A nanobody against bacterial desulfoferrodoxin

The surface of desulfoferrodoxin that this nanobody covers is made of strands and their adjoining loops. It offers small hydrophobic side chains, charged lysines and glutamates, and backbone groups available for hydrogen bonding. All structures and outcomes described here come from computational prediction, and none has been tested by experiment.

Target sequence: MEVLTGNVNEEKHVPFVEEMENGYRVTVGKPALHPMKEKHLIEFIELYVDGVLVGKKEFSADEEPVAVFEVAKGKQVFAREFCNLHGLWQGELE

Starting nanobody: QVQLQESGGGLVQSGGSLRLSCAASRNIDYNFYVGWYRQAPGNQRELVASIYGPDYTTYVDSVKGRFTISRDIAENTVYLQMNSLNPEDTAVYYCKGMEYRGSTLNSYWGKGTQVTVSS

Here is the predicted structure of the unmutated complex.
């Protein structure tokens, strides 16, 4: 499984991870959310904290590609998301 | 709606163990999150441990190695095994469930169970 990371032309796929009081929020698509249609959608978002998968949200068409995870915080945090047309993408907490 | 009921709290001596249960009122799908939180008097409620999906677990540093969260899908129940308890673990323990319904995040709280650790 090949993991893709961001560049300027693919900002819509790199998941954006932000810290919240009791966990993290992950958003796919900036400045506008990634499309969520049956033939083109984000199928899931996964959150990893210190190398451990700690949460996963799966999506259907017409859902917004946003997930909130209330989990213990860690030192290294990243998210992965899978687009059914464009593959697996990863973004780090900045 | 989901109703959550905690049980298993009580008084225990330092170094002892307790097992808390969080029973859900109906079958919950695999995307159902359960977190155990605790609140000591005068403090805000804080996350202690969480479980999501099949086995995605987290723990705050103060309980790592002492507490274990687990799930019994058949019984719609999540457990918190608490070992090597100390007086600082004294609090009301709450379970919180969360699930997405489409894009809407629904949250449910139990009523809480008191854990008191004597020195």
């Amino acid at each position: 499984m090949e993991v893709l990371t961001g560049n300027v032309n693919e900002e819509k796929h790199v998941p954006f991870v932000e810290e919240m009081e009791n966990g993290y929020r992950v958003t796919v698509g900036k400045p506008a959310l990634h499309p969520m249609k049956e033939k083109h959608l984000i199928e899931f978002i996964e959150l990893y904290v210190d190398g451990v998968l700690v949460g996963k949200k799966e999506f259907s068409a017409d859902e917004e590609p946003v997930a909130v995870f209330e989990v213990a915080k860690g030192k290294q945090v990243f998210a992965r998301e899978f687009c059914n047309l464009h593959g697996l993408w990863q973004g780090e907490l900045e | 709606q989901v109703q959550l009921q905690e049980s298993g709290g009580g008084l225990v001596q330092s170094g002892g163990s307790l097992r808390l249960s969080c029973a859900a009122s109906r079958n919950i799908d695999y995307n159902f999150y359960v977190g155990w939180y605790r609140q000591a008097p005068g403090n805000q409620r804080e996350l202690v441990a969480s479980i999501y999906g099949p086995d995605y677990t987290t723990y705050v540093d103060s309980v790592k190695g002492r507490f274990t969260i687990s799930r019994d899908i058949a019984e719609n129940t999540v457990y918190l095994q608490m070992n090597s308890l100390n007086p600082e673990d004294t609090a009301v323990y709450y379970c919180k469930g969360m699930e997405y319904r489409g894009s809407t995040l629904n949250s449910y709280w139990g009523k809480g169970t008191q854990v008191t650790v004597s020195s």

Residues are numbered sequentially along each chain, not by an antibody scheme. At the start, the binder's CDR2 lies over target residues L53 to K56 and reaches V71 and A72, while CDR3 meets target K57, E64 and V68. Between them, target E70 is contacted by binder Y33, Y37, K96 and M98. Each variant is made from the working design, the best so far, and compared with it.

Predicted binding of the target deteriorates after Y56R. In CDR2, the binder's Y56 lies against target L53, V54, G55 and K56, whereas the arginine variant cannot be placed reliably on the target. A flat ring probably suits this stretch better than a flexible, positive side chain close to a target lysine.

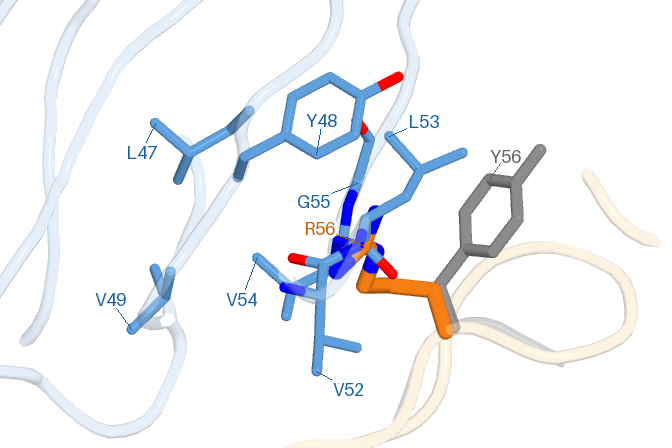
Y56R overlaid on the earlier pose near target L53, V54 and G55, with the old side chain gray, the new one orange and target residues blue. Here and below, any dashes link polar atoms that lie close in one sampled model; the text follows the consensus of the predictions, so the two can differ.

Grafting Y100D onto the working design loosens its predicted grip. The CDR3 tyrosine rests on target K57 and hydrogen-bonds to the backbone of target V68; with aspartate, the binding position becomes uncertain. An acid might seem a natural partner for lysine, but it presumably lacks the reach and surface of tyrosine.

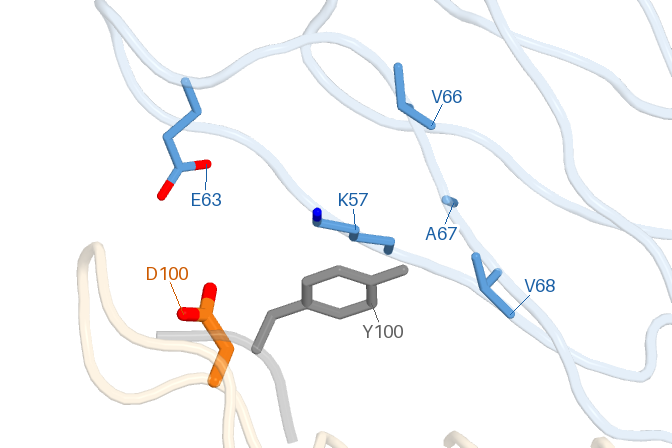
Y100D overlaid on the earlier pose near target K57, E63 and V68.

It seems that Y59R, placed in the working design, is favorable to predicted binding. This CDR2 position only grazes target A72, both as tyrosine and as arginine, so the contacts do not explain the gain. R59 is carried forward.

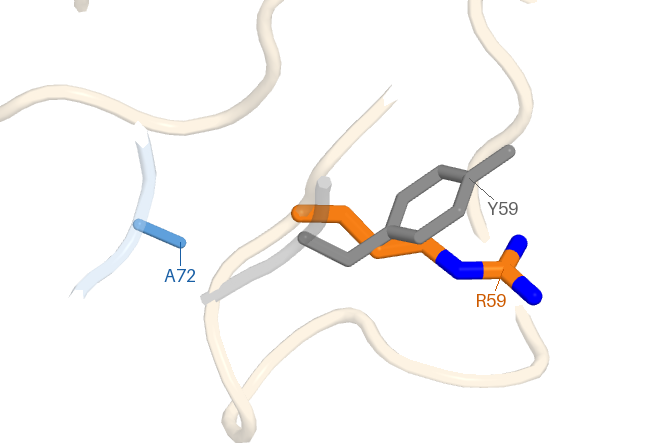
Y59R beside target A72.

Y56F is predicted to make the nanobody a much looser binder than the working design. Phenylalanine keeps the ring that covers target L53 to K56, yet no dependable complex emerges. The missing hydroxyl appears to matter, although the tyrosine shows no hydrogen bond to the target that would explain why.

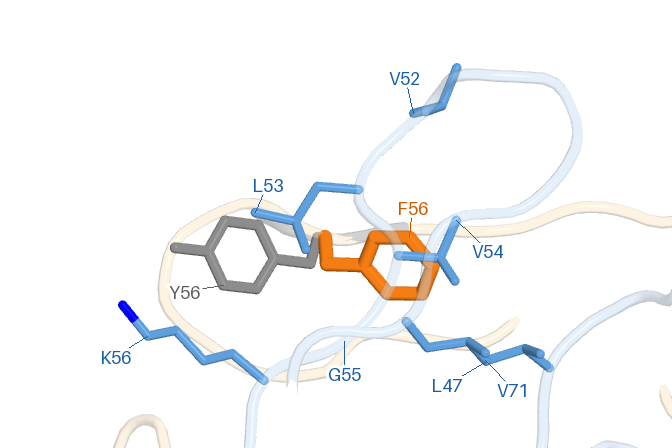
Y56F overlaid on the earlier pose near target L53 to K56.

The Y100F variant's computed affinity is much lower than that of the working design, and its placement is unresolved. A phenyl ring could in principle still lean on target K57. The likely inference is that the hydroxyl is needed too, perhaps for the hydrogen bond to the backbone of target V68.

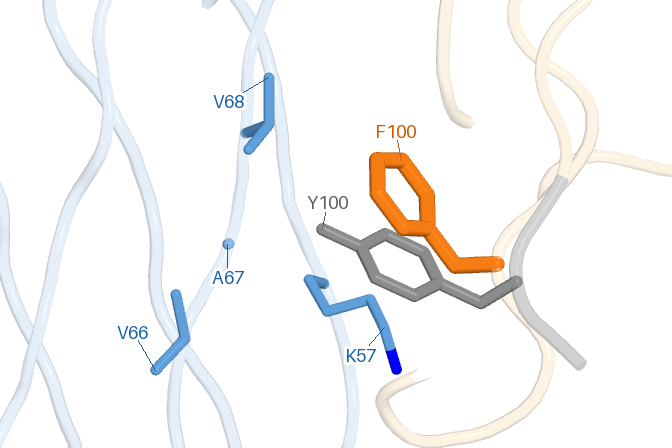
Y100F overlaid on the earlier pose near target K57 and V68.

Modelled binding improves after T58S/R101E. In CDR2, T58 touches target V54, V71 and A72; the smaller serine keeps only the packing on V54 and the hydrogen bond to the A72 backbone. Position 101, in CDR3, has no persistent target contact with either charge. The gain cannot be assigned to one change, and both enter the working design.

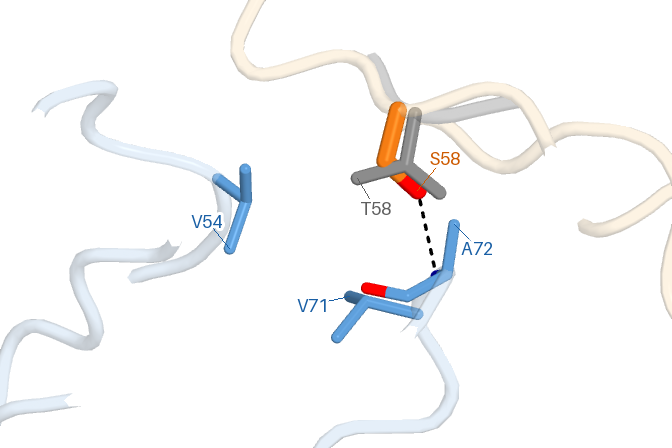
T58S among target V54, V71 and A72.

Introducing S50Y greatly weakens the working design's predicted hold. By this stage the binder's S50, in CDR2, hydrogen-bonds to the backbone of target E70, while the tyrosine variant finds no clear seat. Tyrosine also has a hydroxyl, but carries it much farther out, on a ring that probably crowds this close approach.

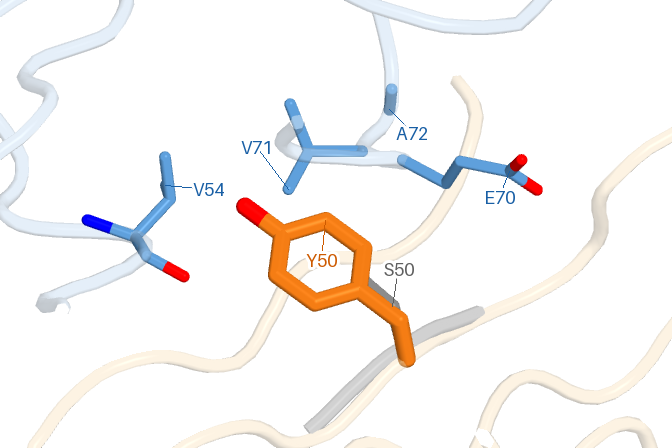
S50Y overlaid on the earlier pose near target V54, E70, V71 and A72.

R59K/Y100N appears strongly unfavorable to predicted binding, and leaves the binder's position in doubt. The first change keeps a positive charge at a marginal contact with target A72. The second removes the ring from target K57 and puts the bond to target V68 at risk. Earlier results make position 100 the likelier cause, though the pair does not isolate it.

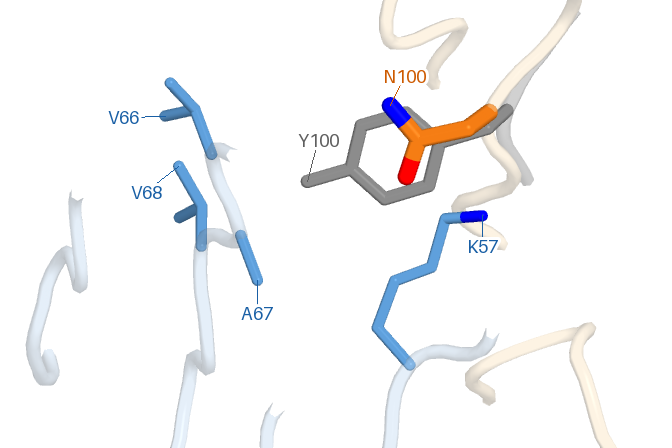
Y100N near target K57, V66, A67 and V68.

S50F/Y56M is expected to give a far looser binder, with no trustworthy arrangement on the target. Phenylalanine adds bulk and removes the hydroxyl where serine bonds to the backbone of target E70. Methionine is hydrophobic but offers target L53 to K56 neither a ring nor a hydroxyl. Either change could be responsible.

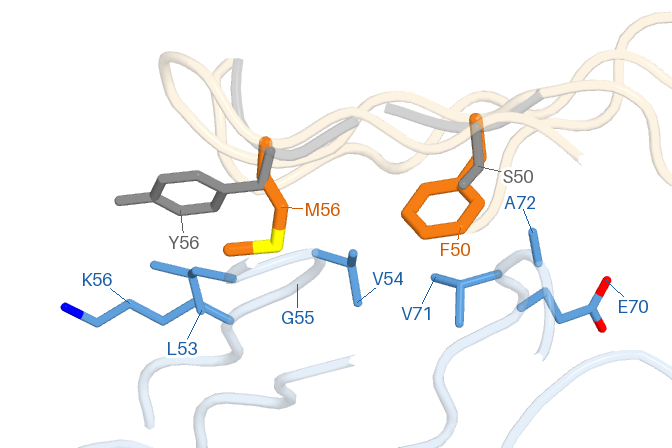
S50F/Y56M overlaid on the earlier pose near target L53 to K56 and E70 to A72.

Compared with the working design, the Y33H variant has much lower predicted affinity. In CDR1, Y33 leans against target E70 and hydrogen-bonds to its backbone; with histidine, the complex is poorly defined. The shorter ring may be unable to make that bond while still taking up room in the interface.

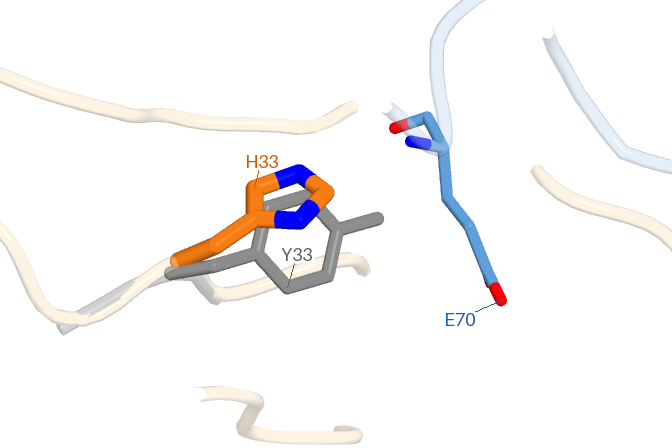
Y33H overlaid on the earlier pose beside target E70.

Computed binding deteriorates sharply after T57V/Y100G, and no firm placement remains. The binder's T57, in CDR2, only brushes target V54, and valine is of similar shape. Glycine removes the whole side chain that meets target K57 and may make CDR3 more flexible. It is the more plausible cause, but the changes are not separated.

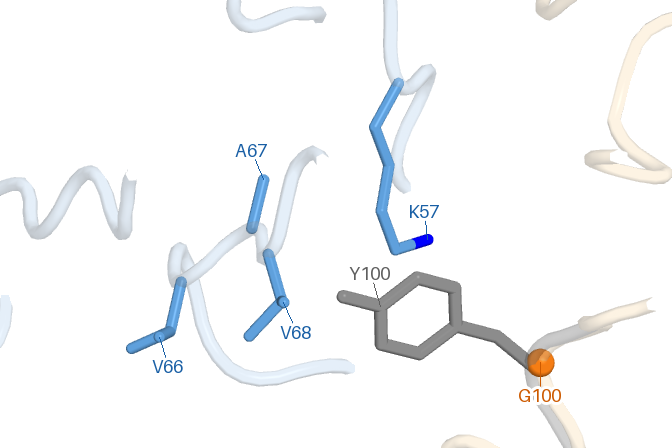
Y100G overlaid on the earlier pose near target K57 and V68.

Grafting Y33S onto the working design greatly improves its predicted grip. The tyrosine's packing and backbone hydrogen bond at target E70 disappear, and serine makes no lasting target contact in their place, so direct contacts do not account for the gain. Perhaps a small residue lets its neighbors settle more closely, using space that tyrosine and histidine both occupy. S33 is kept.

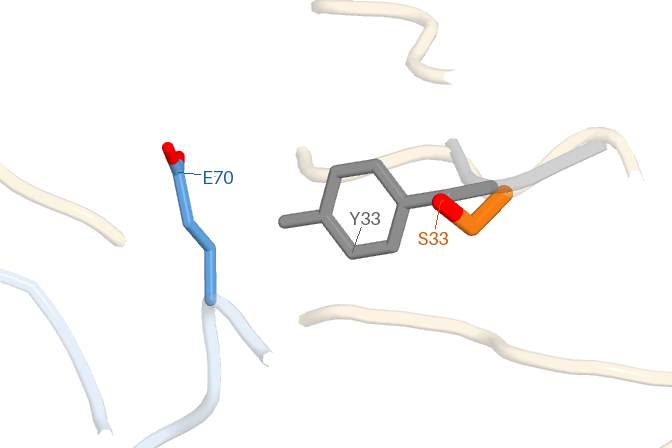
Y33S beside target E70.

S107D, placed in the working design, seems unfavorable to modelled binding. Neither serine nor aspartate at this CDR3 position stays in touch with the target, leaving the loss unexplained by contacts. An effect of the added charge on loop shape, or on the approach to a glutamate-bearing surface, is possible.

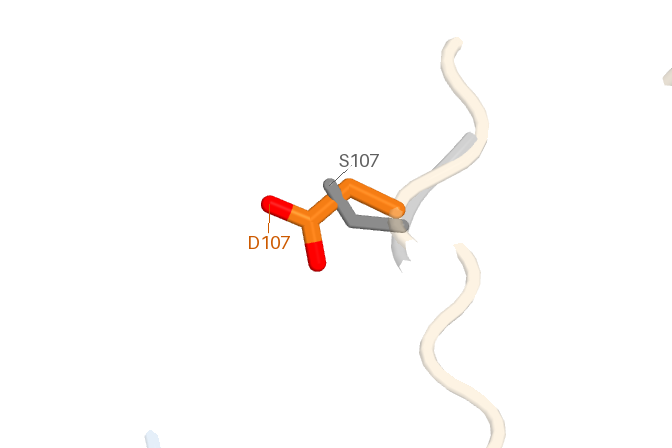
S107D, with no target residue close enough to be drawn.

Y52L/Y56K is predicted to make the nanobody a much looser binder. The binder's Y52, in CDR2, initially lay on target G55 and K56; in the working design it touches target G55, F69 and V71 and hydrogen-bonds to the E70 backbone. Leucine has no polar side-chain group, and lysine replaces the ring over target L53 to K56 with a charged chain. No reliable complex results, and the share of each change is unknown.

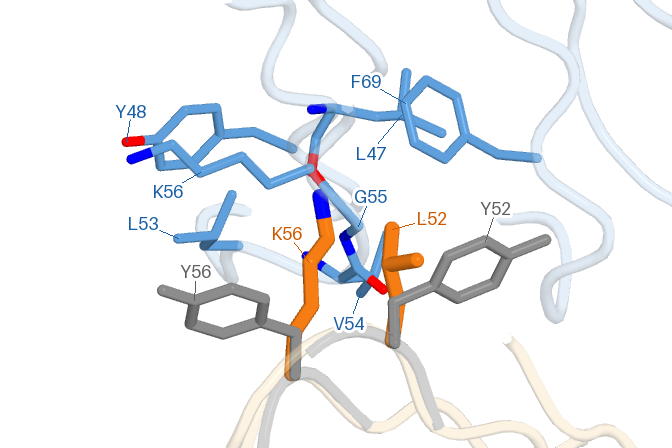
Y52L/Y56K overlaid on the earlier pose near target L53 to K56 and F69.

The Y52R/L105N variant's expected affinity is far below that of the working design, with its position on the target unsettled. Arginine brings charge to the spot where tyrosine meets target F69 and V71. In CDR3, asparagine replaces the leucine resting on target V68. Both make a hydrophobic contact more polar, which may explain their joint result.

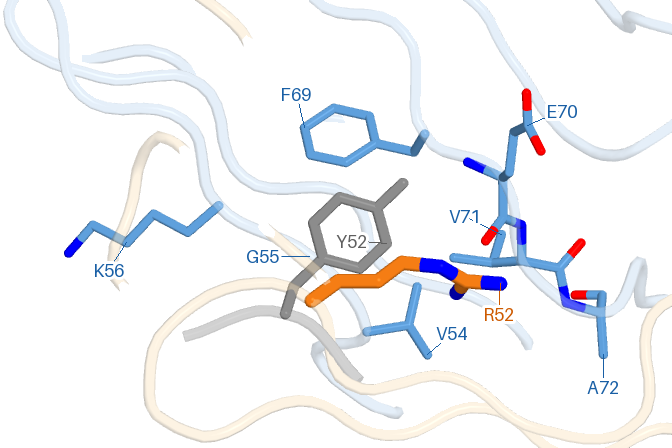
Y52R overlaid on the earlier pose near target G55, F69, E70 and V71.

Predicted binding falls steeply after Y52S/Y56R, and the binder has no well-defined site. The pair strips CDR2 of the rings that cover target L53 to K56, F69 and V71. Serine is probably too short to stand in for tyrosine, but Y56R is unfavorable alone in the starting design, so the cost of Y52S remains uncertain.

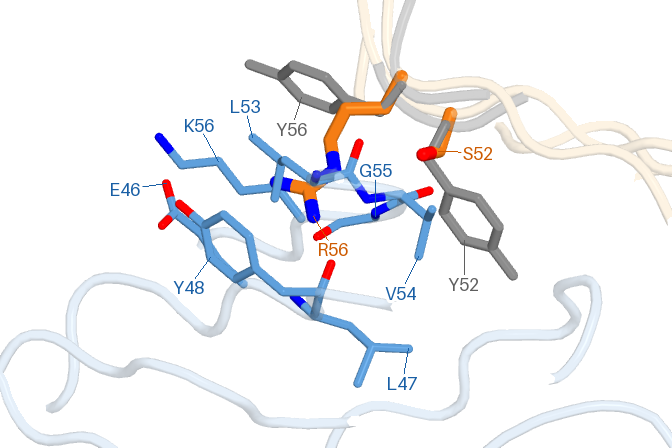
Y52S/Y56R overlaid on the earlier pose near target L53 to K56.

Grafting Y100F onto the present working design, which now includes S33, S58 and E101, greatly loosens its computed grip. The tyrosine still meets target K57 and the V68 backbone, and the phenylalanine variant again cannot be positioned with confidence. Gains elsewhere do not appear to make the hydroxyl dispensable.

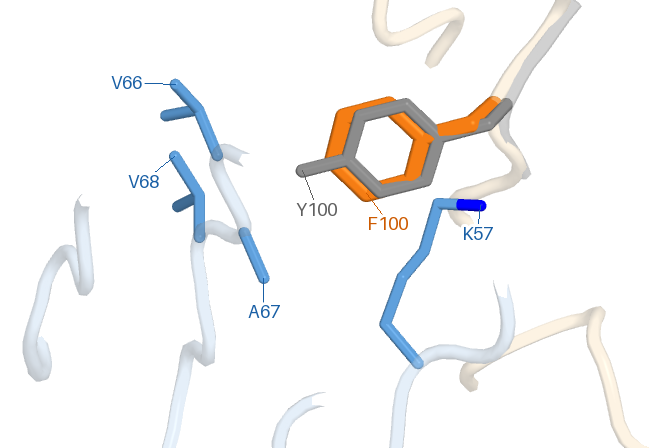
Y100F overlaid on the earlier pose near target K57, V66, A67 and V68.

It seems that M98F is highly unfavorable to predicted binding. The CDR3 methionine lies against target E70, which also engages binder Y37 and K96, and phenylalanine yields no convincing complex. A slender, flexible chain can probably fit around this glutamate where a rigid ring cannot.

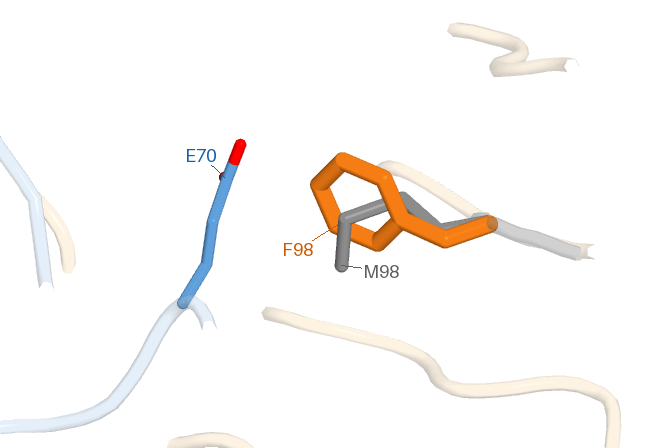
M98F overlaid on the earlier pose beside target E70.

M98Y likely makes the nanobody a far looser binder in the prediction. Its hydroxyl could in principle bond to target E70, but the methionine's contact again gives way to an uncertain placement. The similar result with both rings points to shape, more than polarity, as the obstacle.

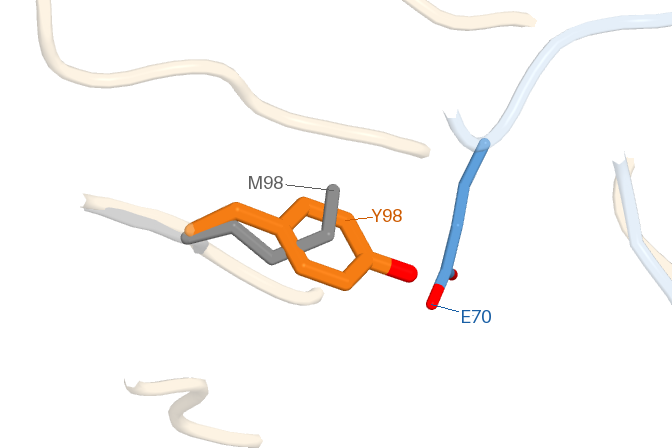
M98Y overlaid on the earlier pose beside target E70.

The best design overall carries Y33S/T58S/Y59R/R101E. It is predicted to bind much better than the starting nanobody, with a confidently modelled interface.

Final nanobody: QVQLQESGGGLVQSGGSLRLSCAASRNIDYNFSVGWYRQAPGNQRELVASIYGPDYTSRVDSVKGRFTISRDIAENTVYLQMNSLNPEDTAVYYCKGMEYEGSTLNSYWGKGTQVTVSS

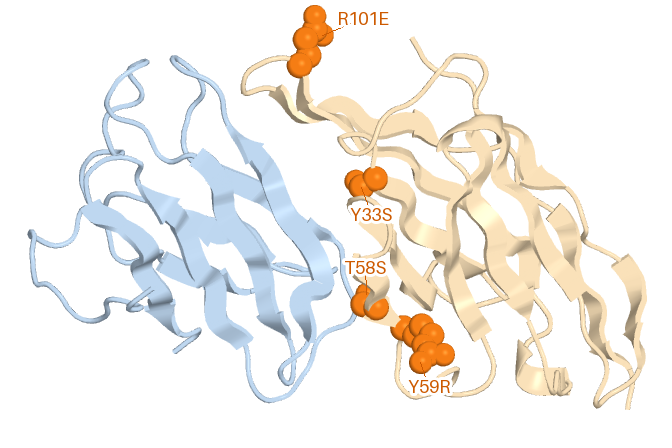
The final complex, with the target pale blue, the binder pale orange and the side chains that differ from the start as orange spheres.

The predictions favor a binder organized around target E70, with a salt bridge from K96, hydrogen bonds from Y37, S50 and Y52, and flexible packing from M98. On one side, binder Y56 covers target L53 to K56, Y52 meets target G55, F69 and V71, and S58 bonds to the backbone of target A72, while framework L47 and V60 rest on target V71 and A72. On the other, binder Y100 spans target K57 and V68, L105 adds hydrophobic contact with V68, and S103 bonds to the backbone of target E64.

The clearest predicted preferences are for tyrosine at binder positions 56 and 100, where even phenylalanine falls short, for serine at 33 and 50, and for methionine over a ring at 98. Arginine is favored over tyrosine at 59 for reasons the contacts do not reveal, and the evidence for Y52, S58, E101 and L105 comes only from paired changes. The predictions argue against rings at 33, 50 and 98, where they may crowd target E70, against exchanging the tyrosines at 52, 56 and 100 for short or charged side chains, and against aspartate at 107.